# Antibody mutations against a Chloroflexota zinc ribbon domain-containing protein

Target sequence (residues given without a prefix): MMHIRCQRCGWSFTLSQEAVAAALEEVEAQKARHYSLECPHCRKVIKVPVQELRRHRPLSPQPESPPETQDSQE

Starting Fv (heavy chain H: and light chain L:, each numbered sequentially): VH: EVQLVESGGGLVQPGGSLRLSCAASGYTFTDYNINWVRQAPGKGLEWVGRIFLDDGETQYSGKFKGRFTISADTSKNTAYLQMNSLRAEDTAVYYCARFDWQFDYYDYVWGQGTLVTVSS VL: DIQMTQSPSSLSASVGDRVTITCRSSQSLLDSNGDNELEWYQQKPGKAPKLLIYKASTLESGVPSRFSGSGSGTDFTLTISSLQPEDFATYYCFQSYSLPFTFGQGTKVEIK

The predicted pose of the binder on its target:
Amino acid sequence: MMHIRCQRCGWSFTLSQEAVAAALEEVEAQKARHYSLECPHCRKVIKVPVQELRRHRPLSPQPESPPETQDSQE
Amino acid sequence: EVQLVESGGGLVQPGGSLRLSCAASGYTFTDYNINWVRQAPGKGLEWVGRIFLDDGETQYSGKFKGRFTISADTSKNTAYLQMNSLRAEDTAVYYCARFDWQFDYYDYVWGQGTLVTVSS
Amino acid sequence: DIQMTQSPSSLSASVGDRVTITCRSSQSLLDSNGDNELEWYQQKPGKAPKLLIYKASTLESGVPSRFSGSGSGTDFTLTISSLQPEDFATYYCFQSYSLPFTFGQGTKVEIK
Repeated sequence: MMHIRCQRCGWSFTLSQEAVAAALEEVEAQKARHYSLECPHCRKVIKVPVQELRRHRPLSPQPESPPETQDSQE
Repeated sequence: EVQLVESGGGLVQPGGSLRLSCAASGYTFTDYNINWVRQAPGKGLEWVGRIFLDDGETQYSGKFKGRFTISADTSKNTAYLQMNSLRAEDTAVYYCARFDWQFDYYDYVWGQGTLVTVSS
Repeated sequence: DIQMTQSPSSLSASVGDRVTITCRSSQSLLDSNGDNELEWYQQKPGKAPKLLIYKASTLESGVPSRFSGSGSGTDFTLTISSLQPEDFATYYCFQSYSLPFTFGQGTKVEIK
């Protein structure tokens, strides 16, 4: 889970592990420095640095291993 | 490393104008915001306003609306505070600061401040 | 505007004392994620403010563990468990919950 608080309106929300993984795939394929998303409350663009996505990269999938915690960051 | 350096403070007469500068270095200027915060001598801290460098959006405390204008020149990595119709109560140290709370950790950087004295 | 009221305005204490500073906001600072958007700053004469605590209770990196923050909603406390000579400063609470952002009036801590 990746927690984000919008700089513009202050709205807090989270990106799922799946959303972080998808965003990483997209930015790495495009060789971008940021992933752009809209704040769900104010609709202003939030630029998420690739380094922040990498910091929250999901652990490698293991068929029998659950995540360490639901709220842990990498 | 990330640094913010204010300049342009000085002595000005009431009713006068002054432009402060906030020079940024060590990071991608357009990815963040710049805030102006002031502190009158012996007094507390007061948020003046901010600018987002990606689109130029500004926000102000209502106390300063109409007299103070925040702007930036992204080619110079510099933000500005234009102060007009200055009064004695505007005498303060003016700080610029980068406030970043958007992700899991807070990353705040302050400049050293520049003194503005409004006196006859 | 959200008013931030600190108490006391000043205090004198000896090295080793427990010091408590309170901050009350005129509105709840609890955001949609359950976090209190309340910060504590330390400022020494001639220096820019230094962030000590954010989200009411999370210590900033490099801040000594004798500092702690507590509270929720409208009532918040900064505690220094054993005051040190270097803790002589003015302390401010700050809300980043809604515009305009506002500081408390400050609490000056003097070492006796």

Every structure and effect described here comes from a computed prediction of the interface, not from measurement.

## Round 1: L:Ser32→Asn + L:Asn33→Glu

L:Ser32 rests against Trp11 and hydrogen-bonds to the Ser12 backbone, while its CDR-L1 neighbor L:Asn33 touches Ser12. With both replaced, computed binding drops sharply. The model cannot place the antibody reliably, so there are no contacts to interpret. The starting Fv remains the working design.

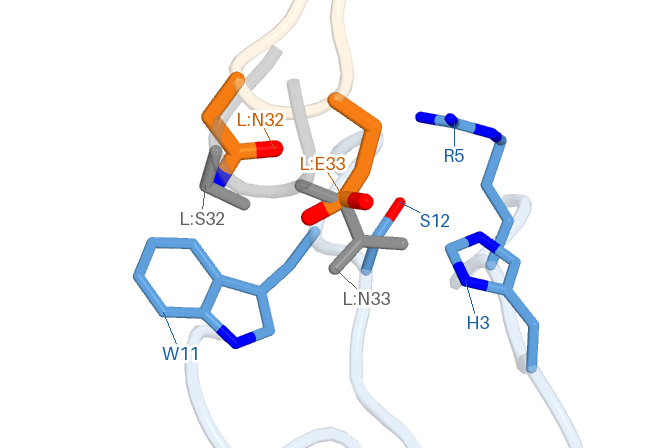
L:Ser32→Asn + L:Asn33→Glu near His3, Arg5, Trp11 and Ser12, with old side chains gray, new ones orange and target residues blue. Dashes in these pictures mark polar contacts in a single prediction; the text goes by what most predictions agree on, which may be fewer bonds.

## Round 2: H:Asp31→Leu + H:Gln102→Leu

H:Asp31 in CDR-H1 hydrogen-bonds to His34. H:Gln102 in CDR-H3 pairs backbone to backbone with Arg5, and both packs against and hydrogen-bonds to Gln7. The pair is predicted to improve binding and joins the working design.

H:Leu31 lies against His34. H:Leu102 keeps its backbone bonds and adds packing with Ile4 and Ile46, although H:Phe103 loses Ile4 and H:Asp104 loses its bond to His56. Extra nonpolar contact plausibly helps, but neither mutation can be credited alone.

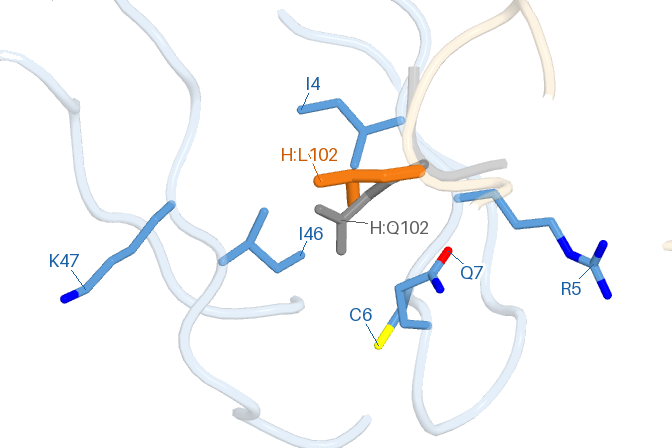
H:Gln102→Leu with Ile4, Arg5, Gln7 and Ile46.

## Round 3: H:Leu31→Val

H:Leu31 packs against His34. Shortening it to valine leaves computed binding essentially unchanged. Valine touches both His34 and Lys47, so either aliphatic side chain seems adequate. Leucine stays.

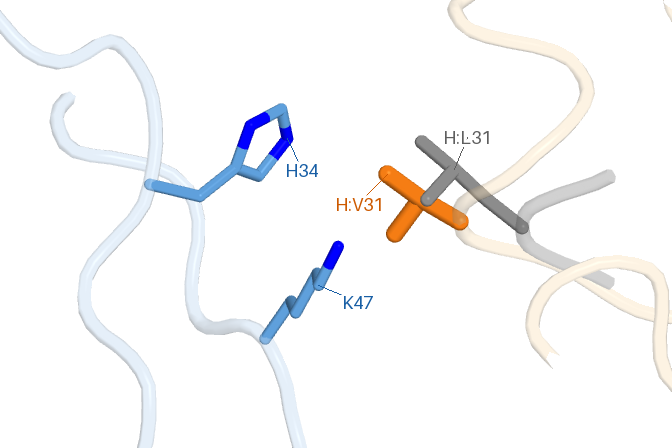
H:Leu31→Val beside His34 and Lys47.

## Round 4: H:Phe103→His

H:Phe103 in CDR-H3 covers Met2, Val48, Pro49 and Glu52. The calculation strongly disfavors histidine here. Only the Glu52 contact survives, and nearby bonds to Gln7 rearrange. A smaller, more polar ring is probably a poor cover for this largely hydrophobic patch, and phenylalanine is kept.

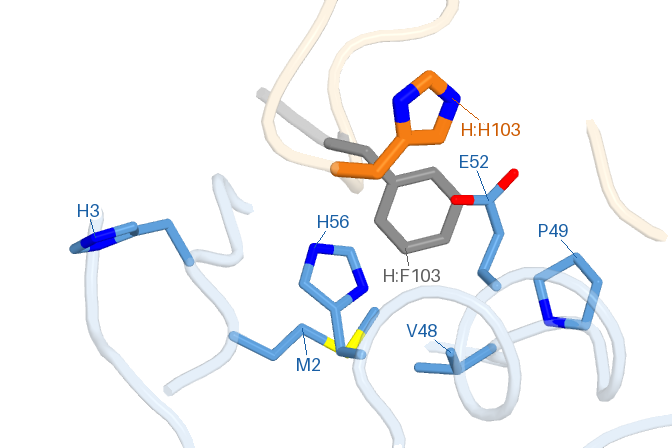
H:Phe103→His among Met2, Val48, Pro49 and Glu52.

## Round 5: L:Ser32→Asn

In the working design, L:Ser32 touches only Trp11. With asparagine, computed binding goes up, and the mutation is carried forward. L:Asn32 packs on Trp11 and Ser12 and hydrogen-bonds to the Ser12 backbone. The longer amide seems to reach this strand better, outweighing the loss of H:Tyr105's packing on Arg55.

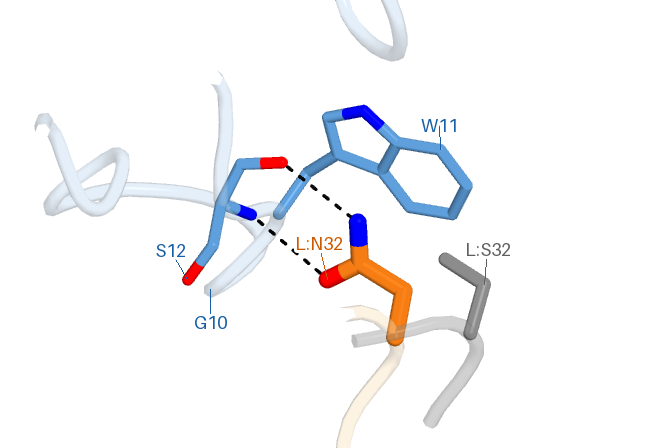
L:Ser32→Asn next to Gly10, Trp11 and Ser12.

## Round 6: H:Phe52→Glu + L:Asn33→Glu

H:Phe52 in CDR-H2 lies against Gln7, Arg8 and Lys44, and L:Asn33 against Ser12. The double mutant ranks worse and is dropped.

H:Glu52 forms salt bridges with Arg8 and Lys44, and L:Glu33 hydrogen-bonds to His3. However, H:Glu57 loses its bridge to Arg8, and H:Leu102 loses its Ile4 contact and its bond to Gln7. The new charge pairs may partly just displace existing ones, though either mutation could be responsible.

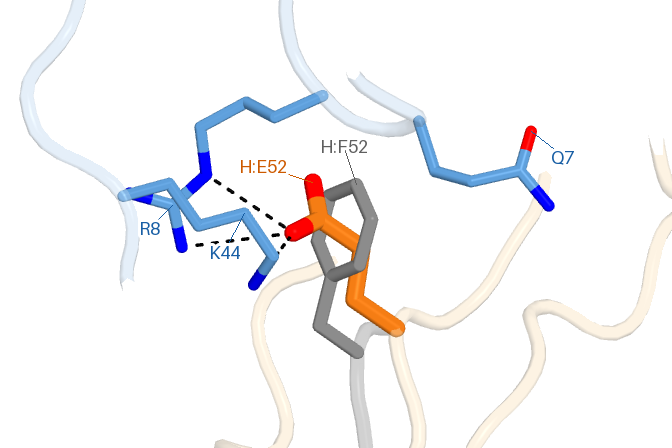
H:Phe52→Glu with Gln7, Arg8 and Lys44.

## Round 7: L:Asn33→Glu

L:Asn33, which touches Ser12, now changes alone. The mutation is predicted to impair binding severely and is not kept. Glutamate still touches Ser12 but finds no salt bridge, and H:Trp101 loses its hydrogen bonds to Cys6 and Gln7. All three variants containing L:Glu33 fare poorly, suggesting that the charge is unwelcome, although the contacts do not explain why round 6 suffers less.

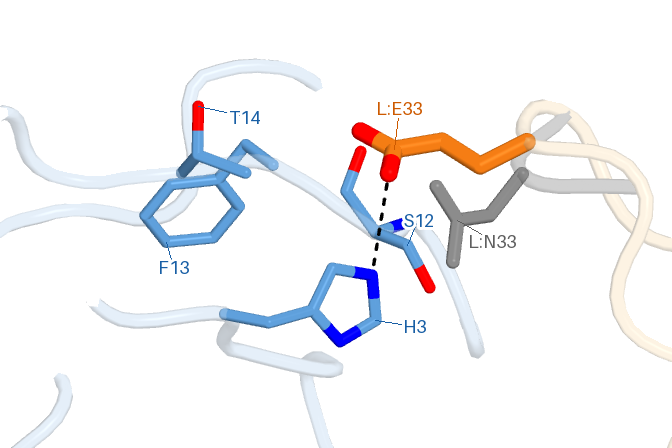
L:Asn33→Glu near His3, Ser12 and Thr14.

## Round 8: L:Ser96→Thr

L:Ser96 in CDR-L3 hydrogen-bonds to Arg5 through both backbone and side chain. Threonine ranks about the same. It preserves the hydroxyl and both interactions, and there appears to be room for its methyl group. The working design keeps serine.

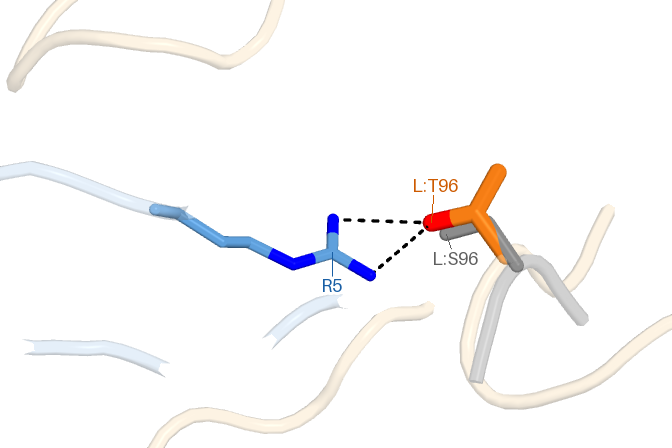
L:Ser96→Thr beside Arg5.

## Round 9: H:Arg50→Asn

H:Arg50 in CDR-H2 hydrogen-bonds to the backbone of Gln7 and Arg8. Computed binding falls steeply with asparagine, which makes no lasting contact with the target. It is probably too short to reach the loop that arginine holds, so arginine stays.

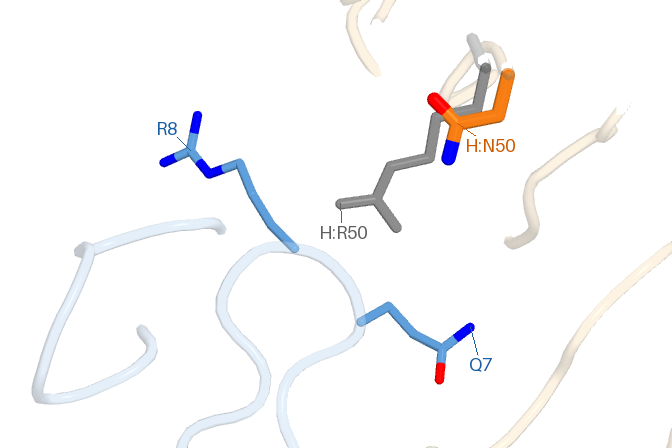
H:Arg50→Asn with Gln7 and Arg8.

## Round 10: L:Ser96→Phe

This mutation replaces the serine that hydrogen-bonds to Arg5 with an aromatic residue. It is disfavored by the calculation and discarded. The ring packs against Arg5, but the hydrogen bonds disappear, as does the one from H:Tyr106. Since threonine is tolerated, a small hydroxyl side chain seems to suit this spot better than bulk.

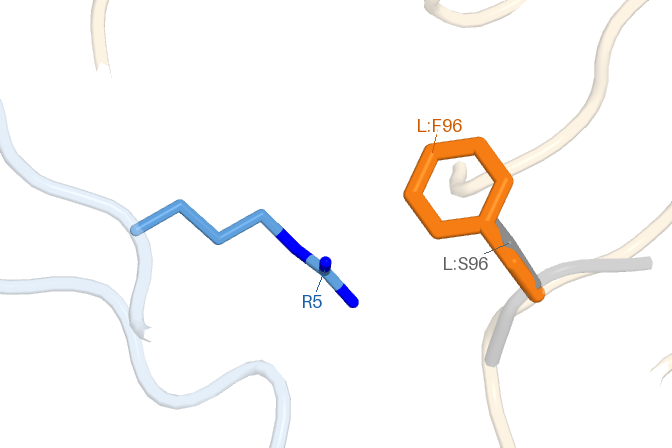
L:Ser96→Phe beside Arg5.

## Round 11: H:Leu53→Pro + L:Ser96→Thr

H:Leu53 in CDR-H2 has no consistent target contact, while L:Ser96 bonds to Arg5. Computed binding goes down, and neither mutation is retained. Threonine keeps the Arg5 bonds and proline stays clear of the target, but H:Leu102 loses its backbone bond to Gln7. Threonine alone is neutral, so proline is the likelier cause, perhaps by reshaping its loop.

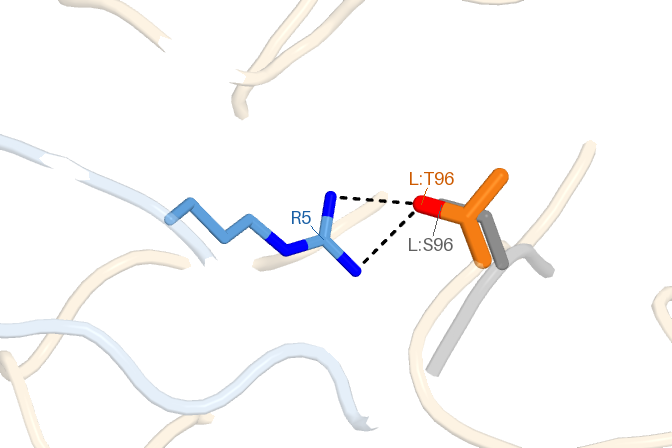
L:Ser96→Thr, one of this round's mutations, with Arg5.

## Round 12: H:Leu31→Trp

H:Leu31 now contacts His34 and Lys47. Tryptophan is favored by the calculation and enters the working design. The indole spans Arg33, His34, Lys47 and Pro49, while H:Thr28 gains a hydrogen bond to Arg33 and H:Asp54 a salt bridge to Lys47. A broad ring likely covers surface that leucine and valine cannot, and aromatic faces generally pair well with basic side chains.

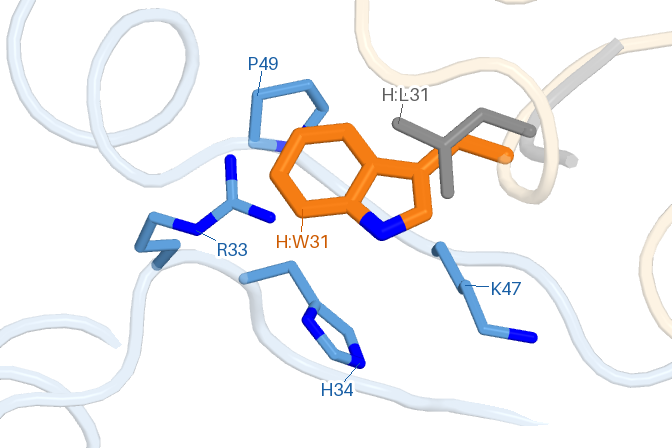
H:Leu31→Trp among Arg33, His34, Lys47 and Pro49.

## Round 13: H:Phe52→Arg

The H:Phe52 ring packs against Gln7, Arg8 and Lys44. Arginine ranks far worse and is set aside. No trustworthy binding arrangement emerges, so repulsion from Arg8 and Lys44 is only a plausible explanation.

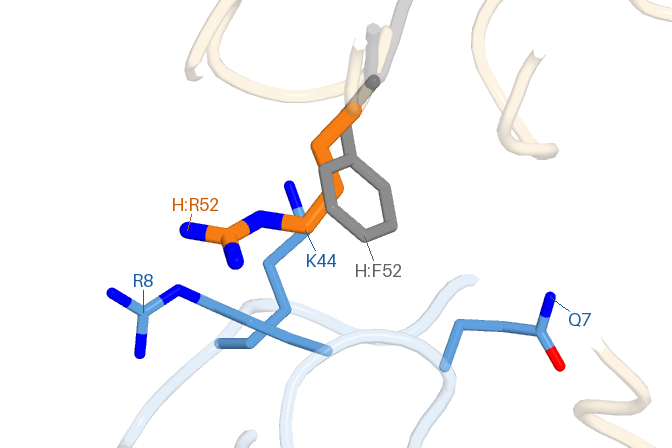
H:Phe52→Arg overlaid on the working design's pose, with Gln7, Arg8 and Lys44.

## Round 14: L:Tyr97→Ile

L:Tyr97 in CDR-L3 only grazes Arg5. Swapping in isoleucine makes no real difference to computed binding. Its contact is just as marginal, suggesting a peripheral position, even though H:Asp104 gains a bond to His3 and L:Asp31 one to Ser12. Tyrosine remains.

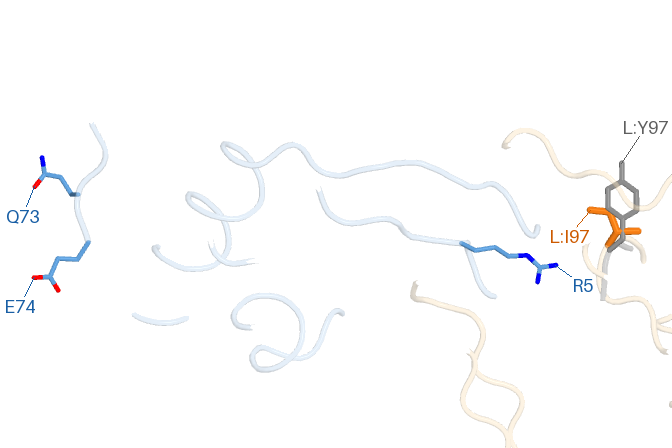
L:Tyr97→Ile shown with Arg5, Gln73 and Glu74.

## Round 15: H:Trp101→Tyr + L:Asn32→Tyr

H:Trp101 in CDR-H3 packs on Arg5 and Gln7 and hydrogen-bonds to Gln7 and the Cys6 backbone. L:Asn32 contacts Trp11 and Ser12, bonding to the latter's backbone. Together, the tyrosines are predicted to impair binding and are not adopted.

H:Tyr101 retains the packing but loses the Cys6 bond, L:Tyr32 touches only Trp11, and L:Ser96 loses its side-chain bond to Arg5. The missing hydrogen bonds could explain the decline, but the two mutations cannot be separated.

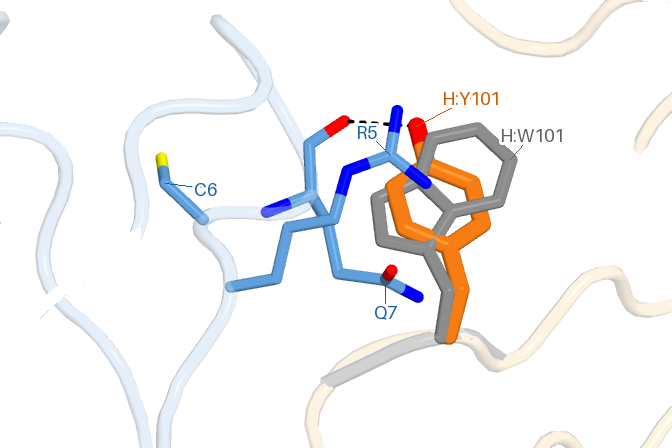
H:Trp101→Tyr with Arg5, Cys6 and Gln7.

## Round 16: H:Asp54→Asn + H:Phe103→Tyr

H:Asp54 in CDR-H2 forms salt bridges with Lys44 and Lys47, and H:Phe103 covers Met2, Val48, Pro49 and Glu52. Computed binding goes down by a wide margin, so the working design is unchanged.

H:Asn54 trades its bridges for hydrogen bonds to Lys44 and the Val45 backbone, and H:Tyr103 no longer touches Pro49. Removing a charge beside the lysines, adding a hydroxyl at the hydrophobic patch, or both could account for the loss.

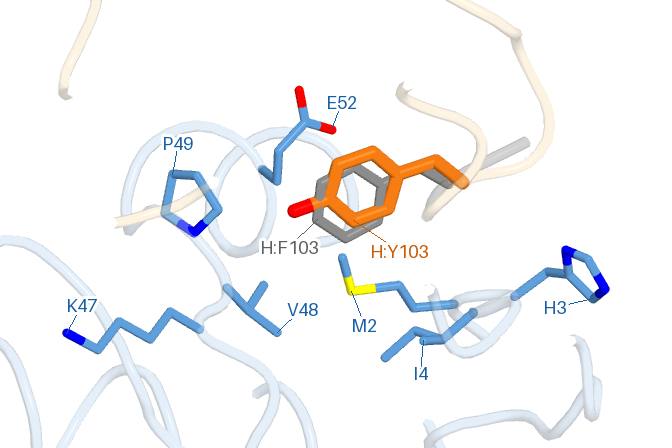
H:Phe103→Tyr among Met2, Val48, Pro49 and Glu52.

## Round 17: H:Asp104→Asn

H:Asp104 in CDR-H3 makes a salt bridge with Arg55. The calculation is largely indifferent to neutralizing it. Asparagine gives up the bridge and rests against His3, suggesting that the charge pair contributes little or is easily compensated. Aspartate is kept.

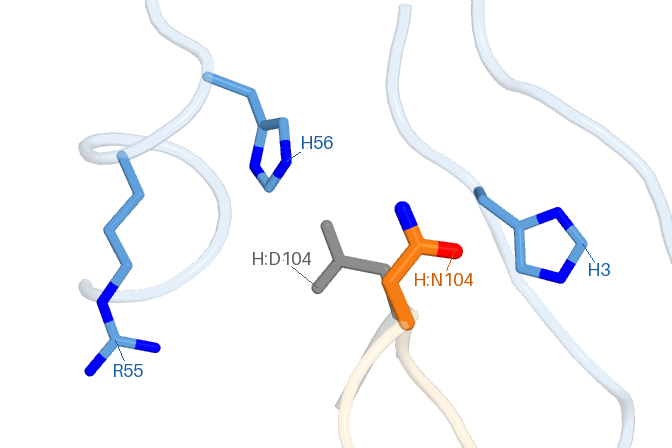
H:Asp104→Asn near His3, Arg55 and His56.

## Round 18: H:Phe52→Ile

H:Phe52 still contacts Gln7, Arg8 and Lys44. With isoleucine the design ranks worse, so phenylalanine stays. Isoleucine reaches only Arg8, and both H:Trp101 and H:Leu102 lose hydrogen bonds to Gln7. Hydrophobicity alone seems insufficient here, and the flat ring may help position the target loop against CDR-H3.

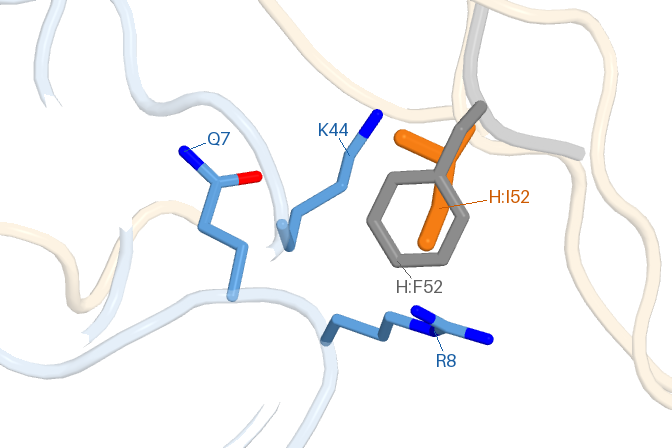
H:Phe52→Ile with Gln7, Arg8 and Lys44.

## The overall best design

The working design from round 12 comes out on top, carrying H:Asp31→Trp + H:Gln102→Leu + L:Ser32→Asn. It ranks far better than the start, and its interface is predicted with confidence.

Final Fv: VH: EVQLVESGGGLVQPGGSLRLSCAASGYTFTWYNINWVRQAPGKGLEWVGRIFLDDGETQYSGKFKGRFTISADTSKNTAYLQMNSLRAEDTAVYYCARFDWLFDYYDYVWGQGTLVTVSS VL: DIQMTQSPSSLSASVGDRVTITCRSSQSLLDNNGDNELEWYQQKPGKAPKLLIYKASTLESGVPSRFSGSGSGTDFTLTISSLQPEDFATYYCFQSYSLPFTFGQGTKVEIK

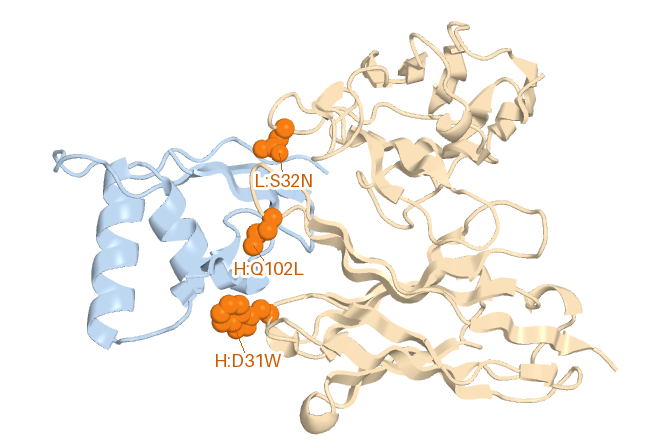
The whole final complex, with the target pale blue, the binder pale orange and side chains that differ from the start as orange spheres.

## What this target wants from a binder

The predictions favor a firm hold on the target's Arg5 to Arg8 stretch. H:Arg50 supplies the reach for backbone hydrogen bonds, while H:Trp101 and H:Leu102 combine packing with further bonds. Leucine also meets Ile4 and Ile46, though its benefit is never isolated. Arg5 pairs with L:Glu37 and H:Tyr106, and prefers a small hydroxyl residue, serine or threonine, at L:96.

Aromatic rings are favored at three sites: tryptophan at H:31 across Arg33, His34, Lys47 and Pro49, phenylalanine at H:52 against Gln7, Arg8 and Lys44, and phenylalanine at H:103 over Met2, Val48 and Pro49. Along Trp11 and Ser12, neutral asparagines at L:32 and L:33 do best among the residues tried. The acidic H:Asp54, H:Asp55 and H:Glu57 complement Lys44, Lys47 and Arg8, although none is tested alone. H:104 and L:97 each tolerate the one substitution tried.

The calculations argue against shortening H:Arg50, putting arginine or isoleucine at H:52, or placing histidine at H:103, glutamate at L:33 or phenylalanine at L:96. Proline at H:53 is probably also best avoided.